# Side-chain substitutions in a minibinder against phosphohistidine phosphatase

Target, a phosphohistidine phosphatase from Propionibacteriaceae: MDQRPSGTSANQHVLYLMRHAKAEELHPGDADHTRELTERGRGQARAVGEWLEQTGEQIDRVLCSEAARARQTLEDLGIDAPAEYRWELYNSGADRILDQLRKVDEDVRTVLVVAHAPGIPALTWDLVEPISSDQGARATIAHHFPAATIVRLEFSGTWQDLESARLTHARVD

Starting minibinder, 63 residues: MTLTRDELIEVIATAVKKATAWSVAKGYIPIPGSGIEWTDDQIEDFAEVLNFYLWEELEKALA

Folding the sequences together gives this model.
């Protein structure tokens, strides 16, 4: 039985960053934010949900883009966690996502963000500590961060001061 | 404020250049001239990156 000591820092935080699952192409006359997941995309999100369940970790807060494809990705993950939907995460870059993370209450331990490229992959790479991170996970996402990719990062310190983290896991669909 | 046609063309051209540079640098699309065809996932990745830069450049131009 693998039991970890409870001696981790009180300020140990976990961050999951996820790019929404595969969405329909934009049709003329439709707004981009209304694009919905494909059937394949729904299956991708369910598979990520199963993967998350296998980690045994609780997600304490979700920050999710307001785009339909992001909301539907979160729905299909099937996790039981409070979610906040933010237009600031829609079609956003790494800096905007990081700004949102730096405002999270410090008593929130584990956050999942569901948003878009390029922000999600860019932020992942901005945060990754090259030496302390899992090298297999780094290799998995080095040149490939498709829809439904999720990564797990951990760091000590506050959300307000987040600037680097140890990449522990990466899952590409 | 509104954009002239020439200003809009410049917004689009700038966004395409930035999206291409970023996507190549990060390995999201093949290096131009490599002869490697794009996968469907690479096309989708580029489309999302381009949409981000279009939005960003348009906001700057209308500010």
């Amino acid at each position: 039985m693998d039991q970890r000591p409870s001696g981790t820092s009180a300020n140990q935080h976990v961050l999951y960053l996820m790019r929404h699952a595969k969405a329909e192409e934009l049709h003329p006359g439709d707004a981009d934010h209304t694009r919905e997941l494909t059937e394949r995309g729904r299956g991708q999100a369910r598979a990520v949900g199963e993967w998350l369940e296998q980690t045994g970790e609780q997600i304490d807060r979700v920050l999710c883009s307001e785009a339909a494809r992001a909301r539907q990705t979160l729905e299909d993950l099937g996790i039981d966690a409070p979610a906040e939907y933010r237009w600031e995460l829609y079609n956003s870059g790494a800096d905007r996502i990081l700004d949102q993370l730096r405002k999270v209450d410090e008593d929130v331990r584990t956050v999942l963000v569901v948003a878009h490229a390029p922000g999600i992959p860019a932020l992942t790479w901005d945060l990754v500590e090259p030496i302390s991170s899992d090298q297999g996970a780094r290799a998995t996402i080095a040149h490939h961060f498709p829809a439904a990719t999720i990564v797990r990062l951990e760091f000590s310190g506050t959300w307000q001061d987040l600037e680097s983290a140890r990449l522990t896991h990466a899952r590409v669909d | 404020m509104t954009l002239t046609r020439d200003e809009l063309i410049e917004v689009i051209a700038t966004a395409v250049k930035k999206a291409t540079a970023w996507s190549v640098a990060k390995g999201y699309i093949p290096i131009p001239g490599s002869g490697i065809e794009w996968t469907d996932d690479q096309i989708e990745d580029f489309a999302e990156v381009l949409n981000f830069y279009l939005w960003e450049e348009l906001e700057k131009a209308l500010a």

The target site has a polar, basic region around R19, H20, K22 and R40, and a largely nonpolar surface formed by A117, P118, P121, A122, W125 and F145. A target loop contributes N91, S92 and G93.

In the starting binder, D45 and E48 on helix 2 form salt bridges with target R19. Binder W22 on helix 1, with V49 and F52 on helix 2, gathers around target P118, while binder loop residue Y28 rests against target P121 and F145.

Nothing here is measured: all structures and effects on binding are a model's predictions. Substitutions are always in the binder, and each variant is compared with the parent sequence, the best design up to that point.

## E48Q

Q: What happens when E48 on helix 2 loses its charge?

A: Predicted affinity falls. E48 forms a salt bridge with target R19, hydrogen-bonds to H20 and touches A117. With glutamine, the binder cannot be placed reliably. The side chains are similar in size, so the charge probably matters.

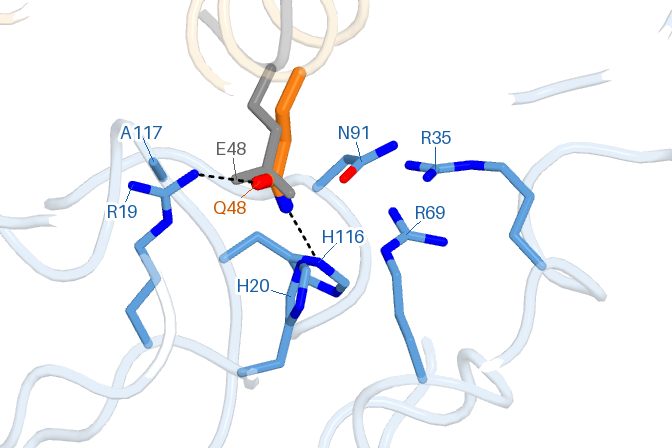
E48Q near target R19, H20 and A117, with the old side chain gray, the new one orange and target residues blue. Here and below, any dashes link polar atoms that lie close in one sampled model; only those that persist from model to model count as bonds in the text.

## K26M

Q: How does methionine compare with lysine at position 26 of helix 1?

A: It scores above the parent sequence, and K26M is carried forward. K26 only grazes target A142 and H143, whereas M26 lies against W125, an aromatic partner that plausibly suits a flexible, nonpolar chain. Binder Y28 also gains a hydrogen bond to target W125 and contacts with H143 and H144.

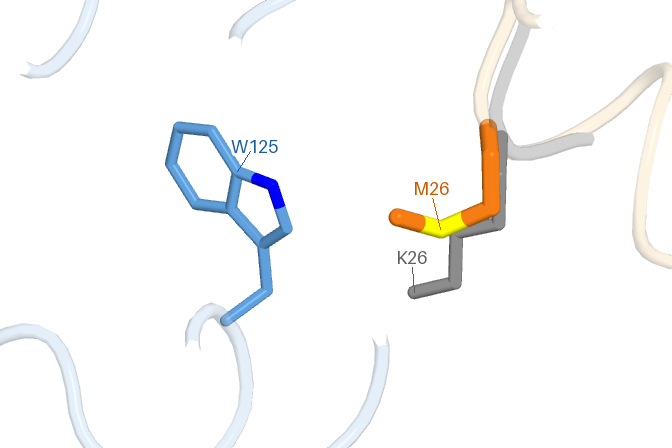
K26M beside target W125.

## E44W+V49A+F52Y

Q: What follows from these three substitutions along helix 2?

A: The variant ranks far lower. In the parent sequence, E44 pairs with target K22, V49 touches P118, and F52 lies across N91, S92, G93 and P118. The variant has no dependable docked position. Alanine may leave a gap, or tyrosine's hydroxyl may crowd the target loop, but their effects cannot be separated.

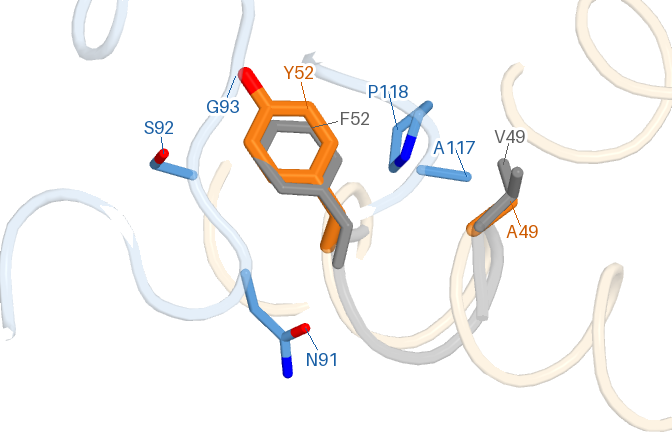
F52Y and V49A with target N91, S92, G93 and P118.

## Y28N+E44Q+N51Y

Q: What if the loop loses a tyrosine while helix 2 gains one and loses an acid?

A: Predicted affinity falls sharply. N28 only skims the target, giving up Y28's contacts with P121, W125 and H143. Q44 trades the target K22 salt bridge for contact with E25, and Y51 reaches target D32, Y90 and N91. Binder D41 picks up K22, but E48 loses its salt bridge to target R19. The losses seem to outweigh the gains, though no substitution is isolated.

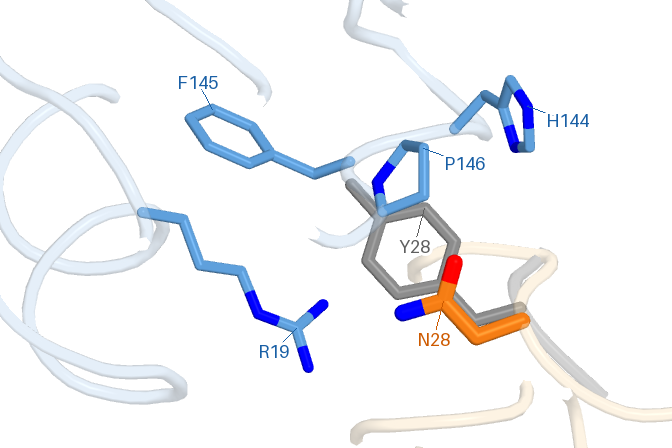
Y28N near target R19, H144, F145 and P146, with the old binder overlaid on the new pose.

## W55D

Q: Does replacing bulky W55 on helix 2 with a small acid matter?

A: Predicted binding is about the same, and the parent sequence stays. Either residue merely brushes target N91, suggesting that the large ring contributes little. Binder E48 gains a hydrogen bond to the target A117 backbone without evident benefit.

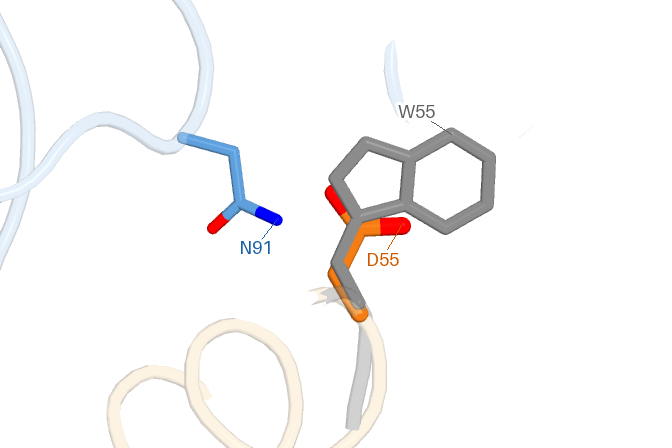
W55D beside target N91.

## W22A

Q: What does trimming W22 on helix 1 to alanine do?

A: It is expected to hurt binding. W22 covers target P118, P121 and A122, while alanine makes no lasting contact. Binder M26 and Y28 also lose their hold on target W125, so tryptophan may help position its neighbors.

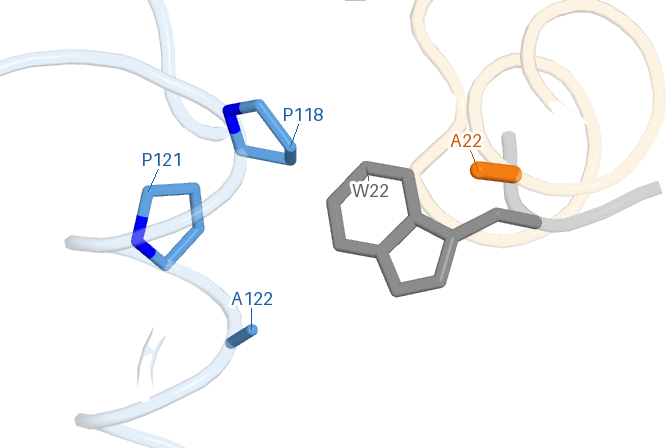
W22A with target P118, P121 and A122.

## Y28T

Q: How does threonine fare in place of the loop tyrosine?

A: It scores below the parent sequence. Y28 nestles against target P121, H143, H144 and F145 and hydrogen-bonds to W125. T28 keeps no steady contact, probably because it is too short. Binder W22 also loses target A122, and V49 loses P118.

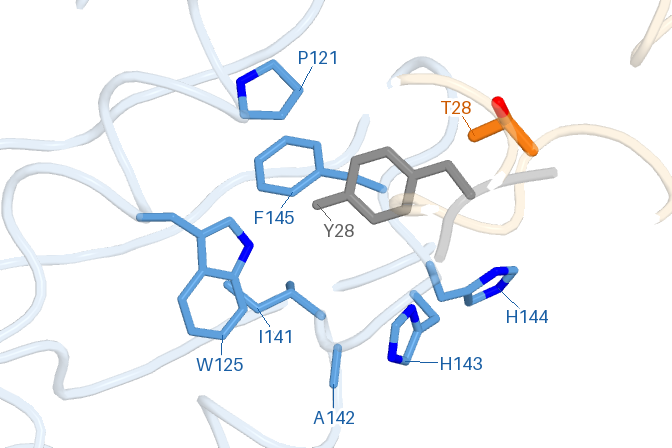
Y28T with target P121, W125, H143, H144 and F145.

## F52N

Q: What is the effect of asparagine at position 52 of helix 2?

A: The variant is predicted to bind far worse. F52 spreads over target N91, S92, G93 and P118, with a backbone hydrogen bond to N91. With N52, the binder's placement becomes uncertain. A small polar amide presumably cannot replace that broad, flat surface.

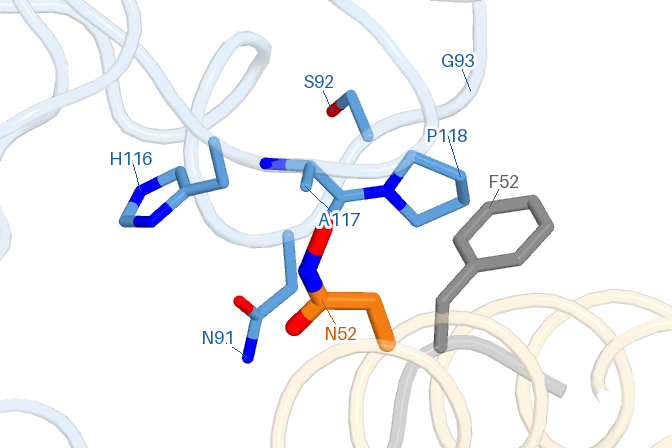
F52N with target N91, S92, G93 and P118.

## D41M+E44S+E48H

Q: What happens when three acids on helix 2 are replaced together?

A: The variant scores far below the parent sequence. D41 has little contact to lose, but E44 pairs with target K22, and E48 engages R19, H20 and H116. No reliable complex emerges. Losing E48's charge is a plausible cause given E48Q, although the other substitutions may contribute.

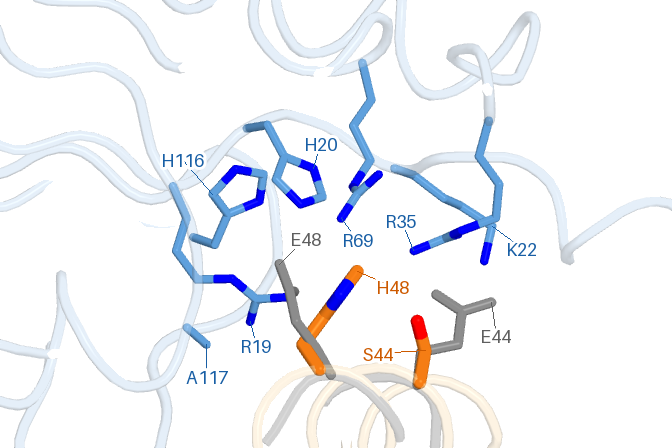
E48H and E44S near target R19, H20, K22 and H116, with the variant overlaid on the earlier pose.

## Y28G+E44Q+E48K

Q: How does a loop glycine combine with a neutral position 44 and a positive position 48?

A: Predicted affinity drops steeply. The Y28 ring and the acids that pair with target K22 and R19 are gone, and the model finds no convincing arrangement. Lysine may also be repelled by R19, but this variant cannot apportion the damage.

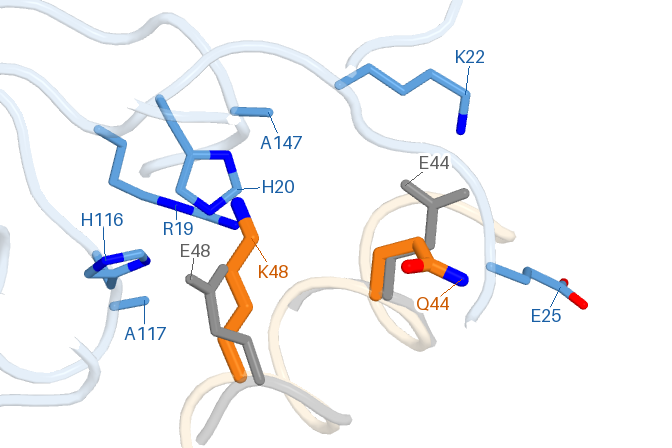
E48K and E44Q near target R19, H20 and K22, with the variant overlaid on the earlier pose.

## Y28F

Q: What if the loop tyrosine loses only its hydroxyl?

A: The variant is predicted to bind better, and Y28F joins the parent sequence. The ring gives up its hydrogen bond to target W125 and its contacts with P121, H143 and H144, settling against R19, A117 and F145. Without a hydroxyl to satisfy, it may fit this spot more easily. Binder A25 gains a backbone hydrogen bond to target H143, and D41 a salt bridge to K22.

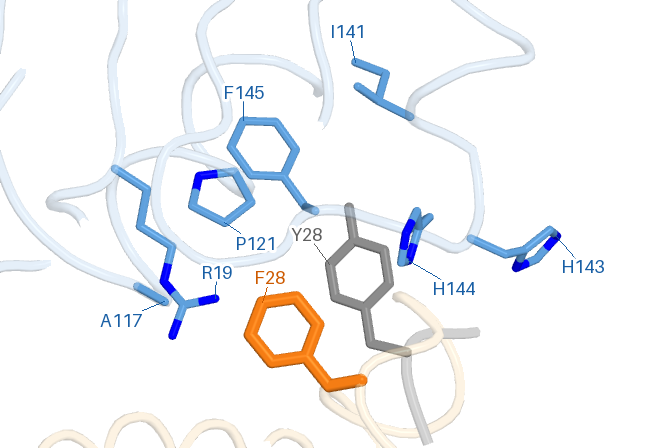
Y28F with target R19, A117, P121 and F145.

## A25N+E44S+W55D

Q: What comes of placing small polar residues at position 25 of helix 1 and positions 44 and 55 of helix 2?

A: Predicted affinity rises, and all three are carried forward. N25 loses the backbone hydrogen bond to target H143, S44 holds K22 by a hydrogen bond instead of a salt bridge, and D55 hydrogen-bonds to N91. Backbone hydrogen bonds also appear between binder E48 and target A117, and binder N51 and target N91. This network may explain the gain, but no single substitution earns the credit, and W55D alone is neutral in an earlier parent sequence.

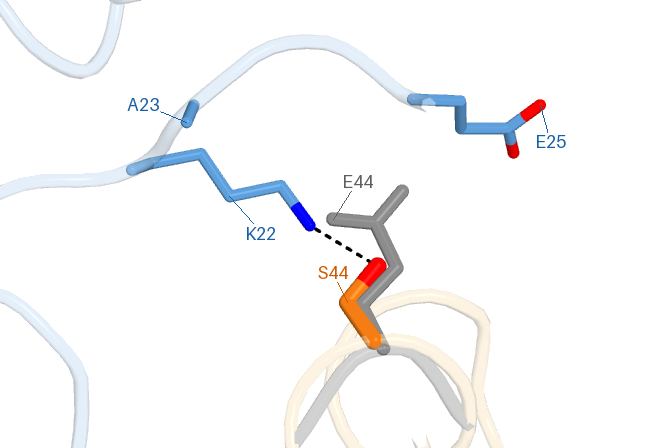
E44S with target K22, A23 and E25.

## M26I+D41I+E48Q

Q: How do two isoleucines fare alongside glutamine at position 48?

A: The variant ranks much lower. In the parent sequence, M26 meets target W125, D41 pairs with K22 and R40, and E48 pairs with R19. The variant cannot be docked with confidence. Reduced charge complementarity is a likely factor, though the isoleucines are never tested alone.

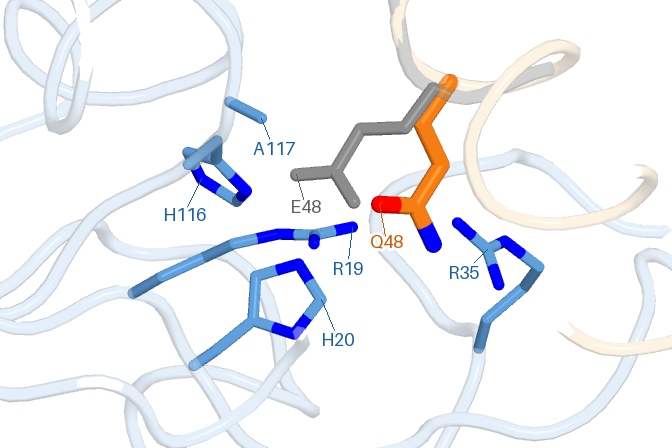
E48Q near target R19, H20 and A117, with the variant overlaid on the earlier pose.

## W22Y

Q: How does a different aromatic residue perform at position 22?

A: It is predicted to bind far worse. W22 spans target P118 and P121. Y22 keeps P118 and hydrogen-bonds to its backbone, but loses P121. Neither that bond nor a new one from binder E48 to target H116 appears to make up for the smaller ring.

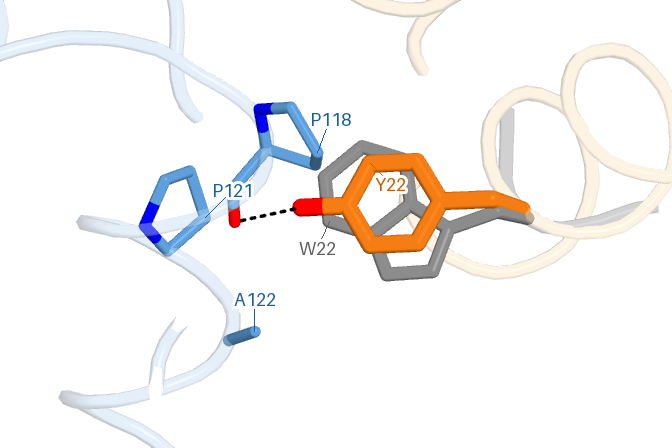
W22Y with target P118, P121 and A122.

## W22L

Q: What about nonpolar leucine at position 22?

A: It scores far below the parent sequence. L22 touches only target P118. Binder M26 gains contact with P118 and P121, while E48 loses its bond to the target A117 backbone. Together with alanine and tyrosine, this suggests that the position needs tryptophan's breadth.

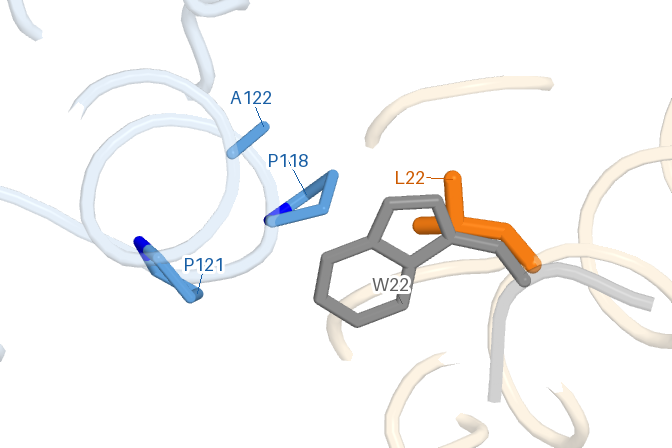
W22L with target P118, P121 and A122.

## S44W

Q: What does a large ring do at position 44 of helix 2?

A: The ranking is essentially unchanged, so S44 stays. W44 exchanges the hydrogen bond to target K22 for contact with E25 and L26, while binder D40 ends up near the similarly charged E25. These gains and costs may cancel.

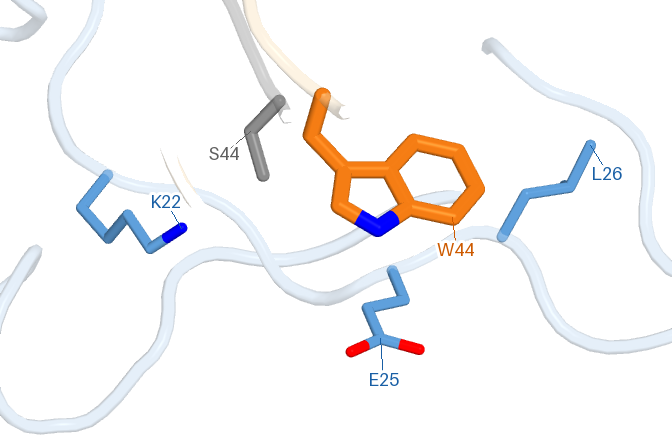
S44W with target K22, E25 and L26.

## N51L

Q: What happens when N51 on helix 2 becomes a nonpolar residue of similar size?

A: It is expected to hurt binding greatly. L51 keeps the backbone hydrogen bond to target N91 and presses against D32. However, binder S44 loses its bond to target K22, and E48 loses its contacts with A117. These indirect losses may matter, since the local contacts alone do not explain so large a drop.

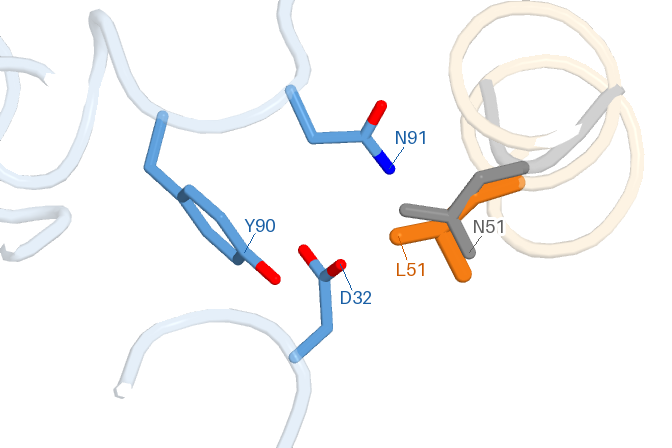
N51L with target D32, Y90 and N91.

## F28L

Q: How does leucine compare with phenylalanine in the loop?

A: Predicted affinity falls a long way. F28 fits against target R19, A117 and F145, whereas L28 scarcely reaches F145. Binder E48 also loses its bond to the A117 backbone. Nonpolar character alone seems insufficient without the ring's reach and shape.

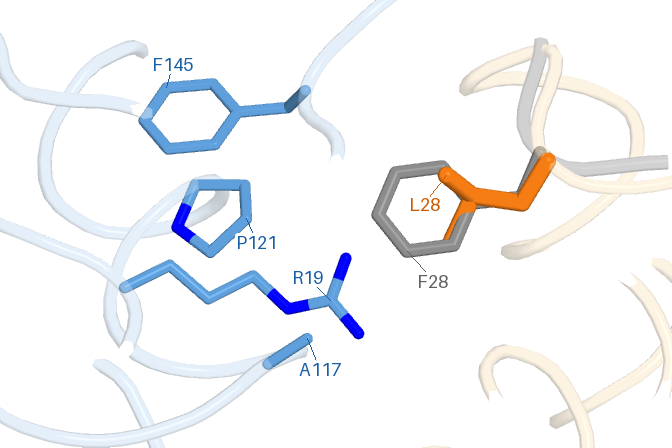
F28L with target R19, A117, P121 and F145.

## What this target wants from a binder

The best design carries A25N+K26M+Y28F+E44S+W55D. It is predicted to bind far better than the start, with a confidently modelled interface.

Its sequence: MTLTRDELIEVIATAVKKATAWSVNMGFIPIPGSGIEWTDDQISDFAEVLNFYLDEELEKALA

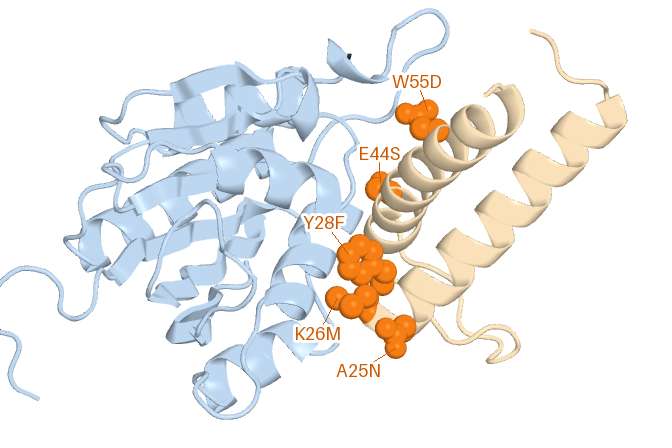
The whole final complex, with the target pale blue, the binder pale orange and side chains that differ from the start as orange spheres.

The predictions favor broad nonpolar side chains: binder W22 over target P118 and P121, F28 against R19, A117 and F145, and F52 across the N91 loop and P118. Methionine at binder position 26 adds contact with target W125.

They also favor acids facing the basic region, with binder E48 engaging target R19 and H20. Binder D45 pairs with R19 and D41 with K22 and R40, though neither is varied alone. Binder N51 and D55 supply hydrogen bonds to target N91, and positions 44 and 55 appear tolerant of very different side chains.

On these predictions, avoid shrinking W22, removing the rings at 28 or 52, neutralizing E48, or putting leucine at 51. A new hydrogen bond or contact is no guarantee of a gain when it costs an existing close fit.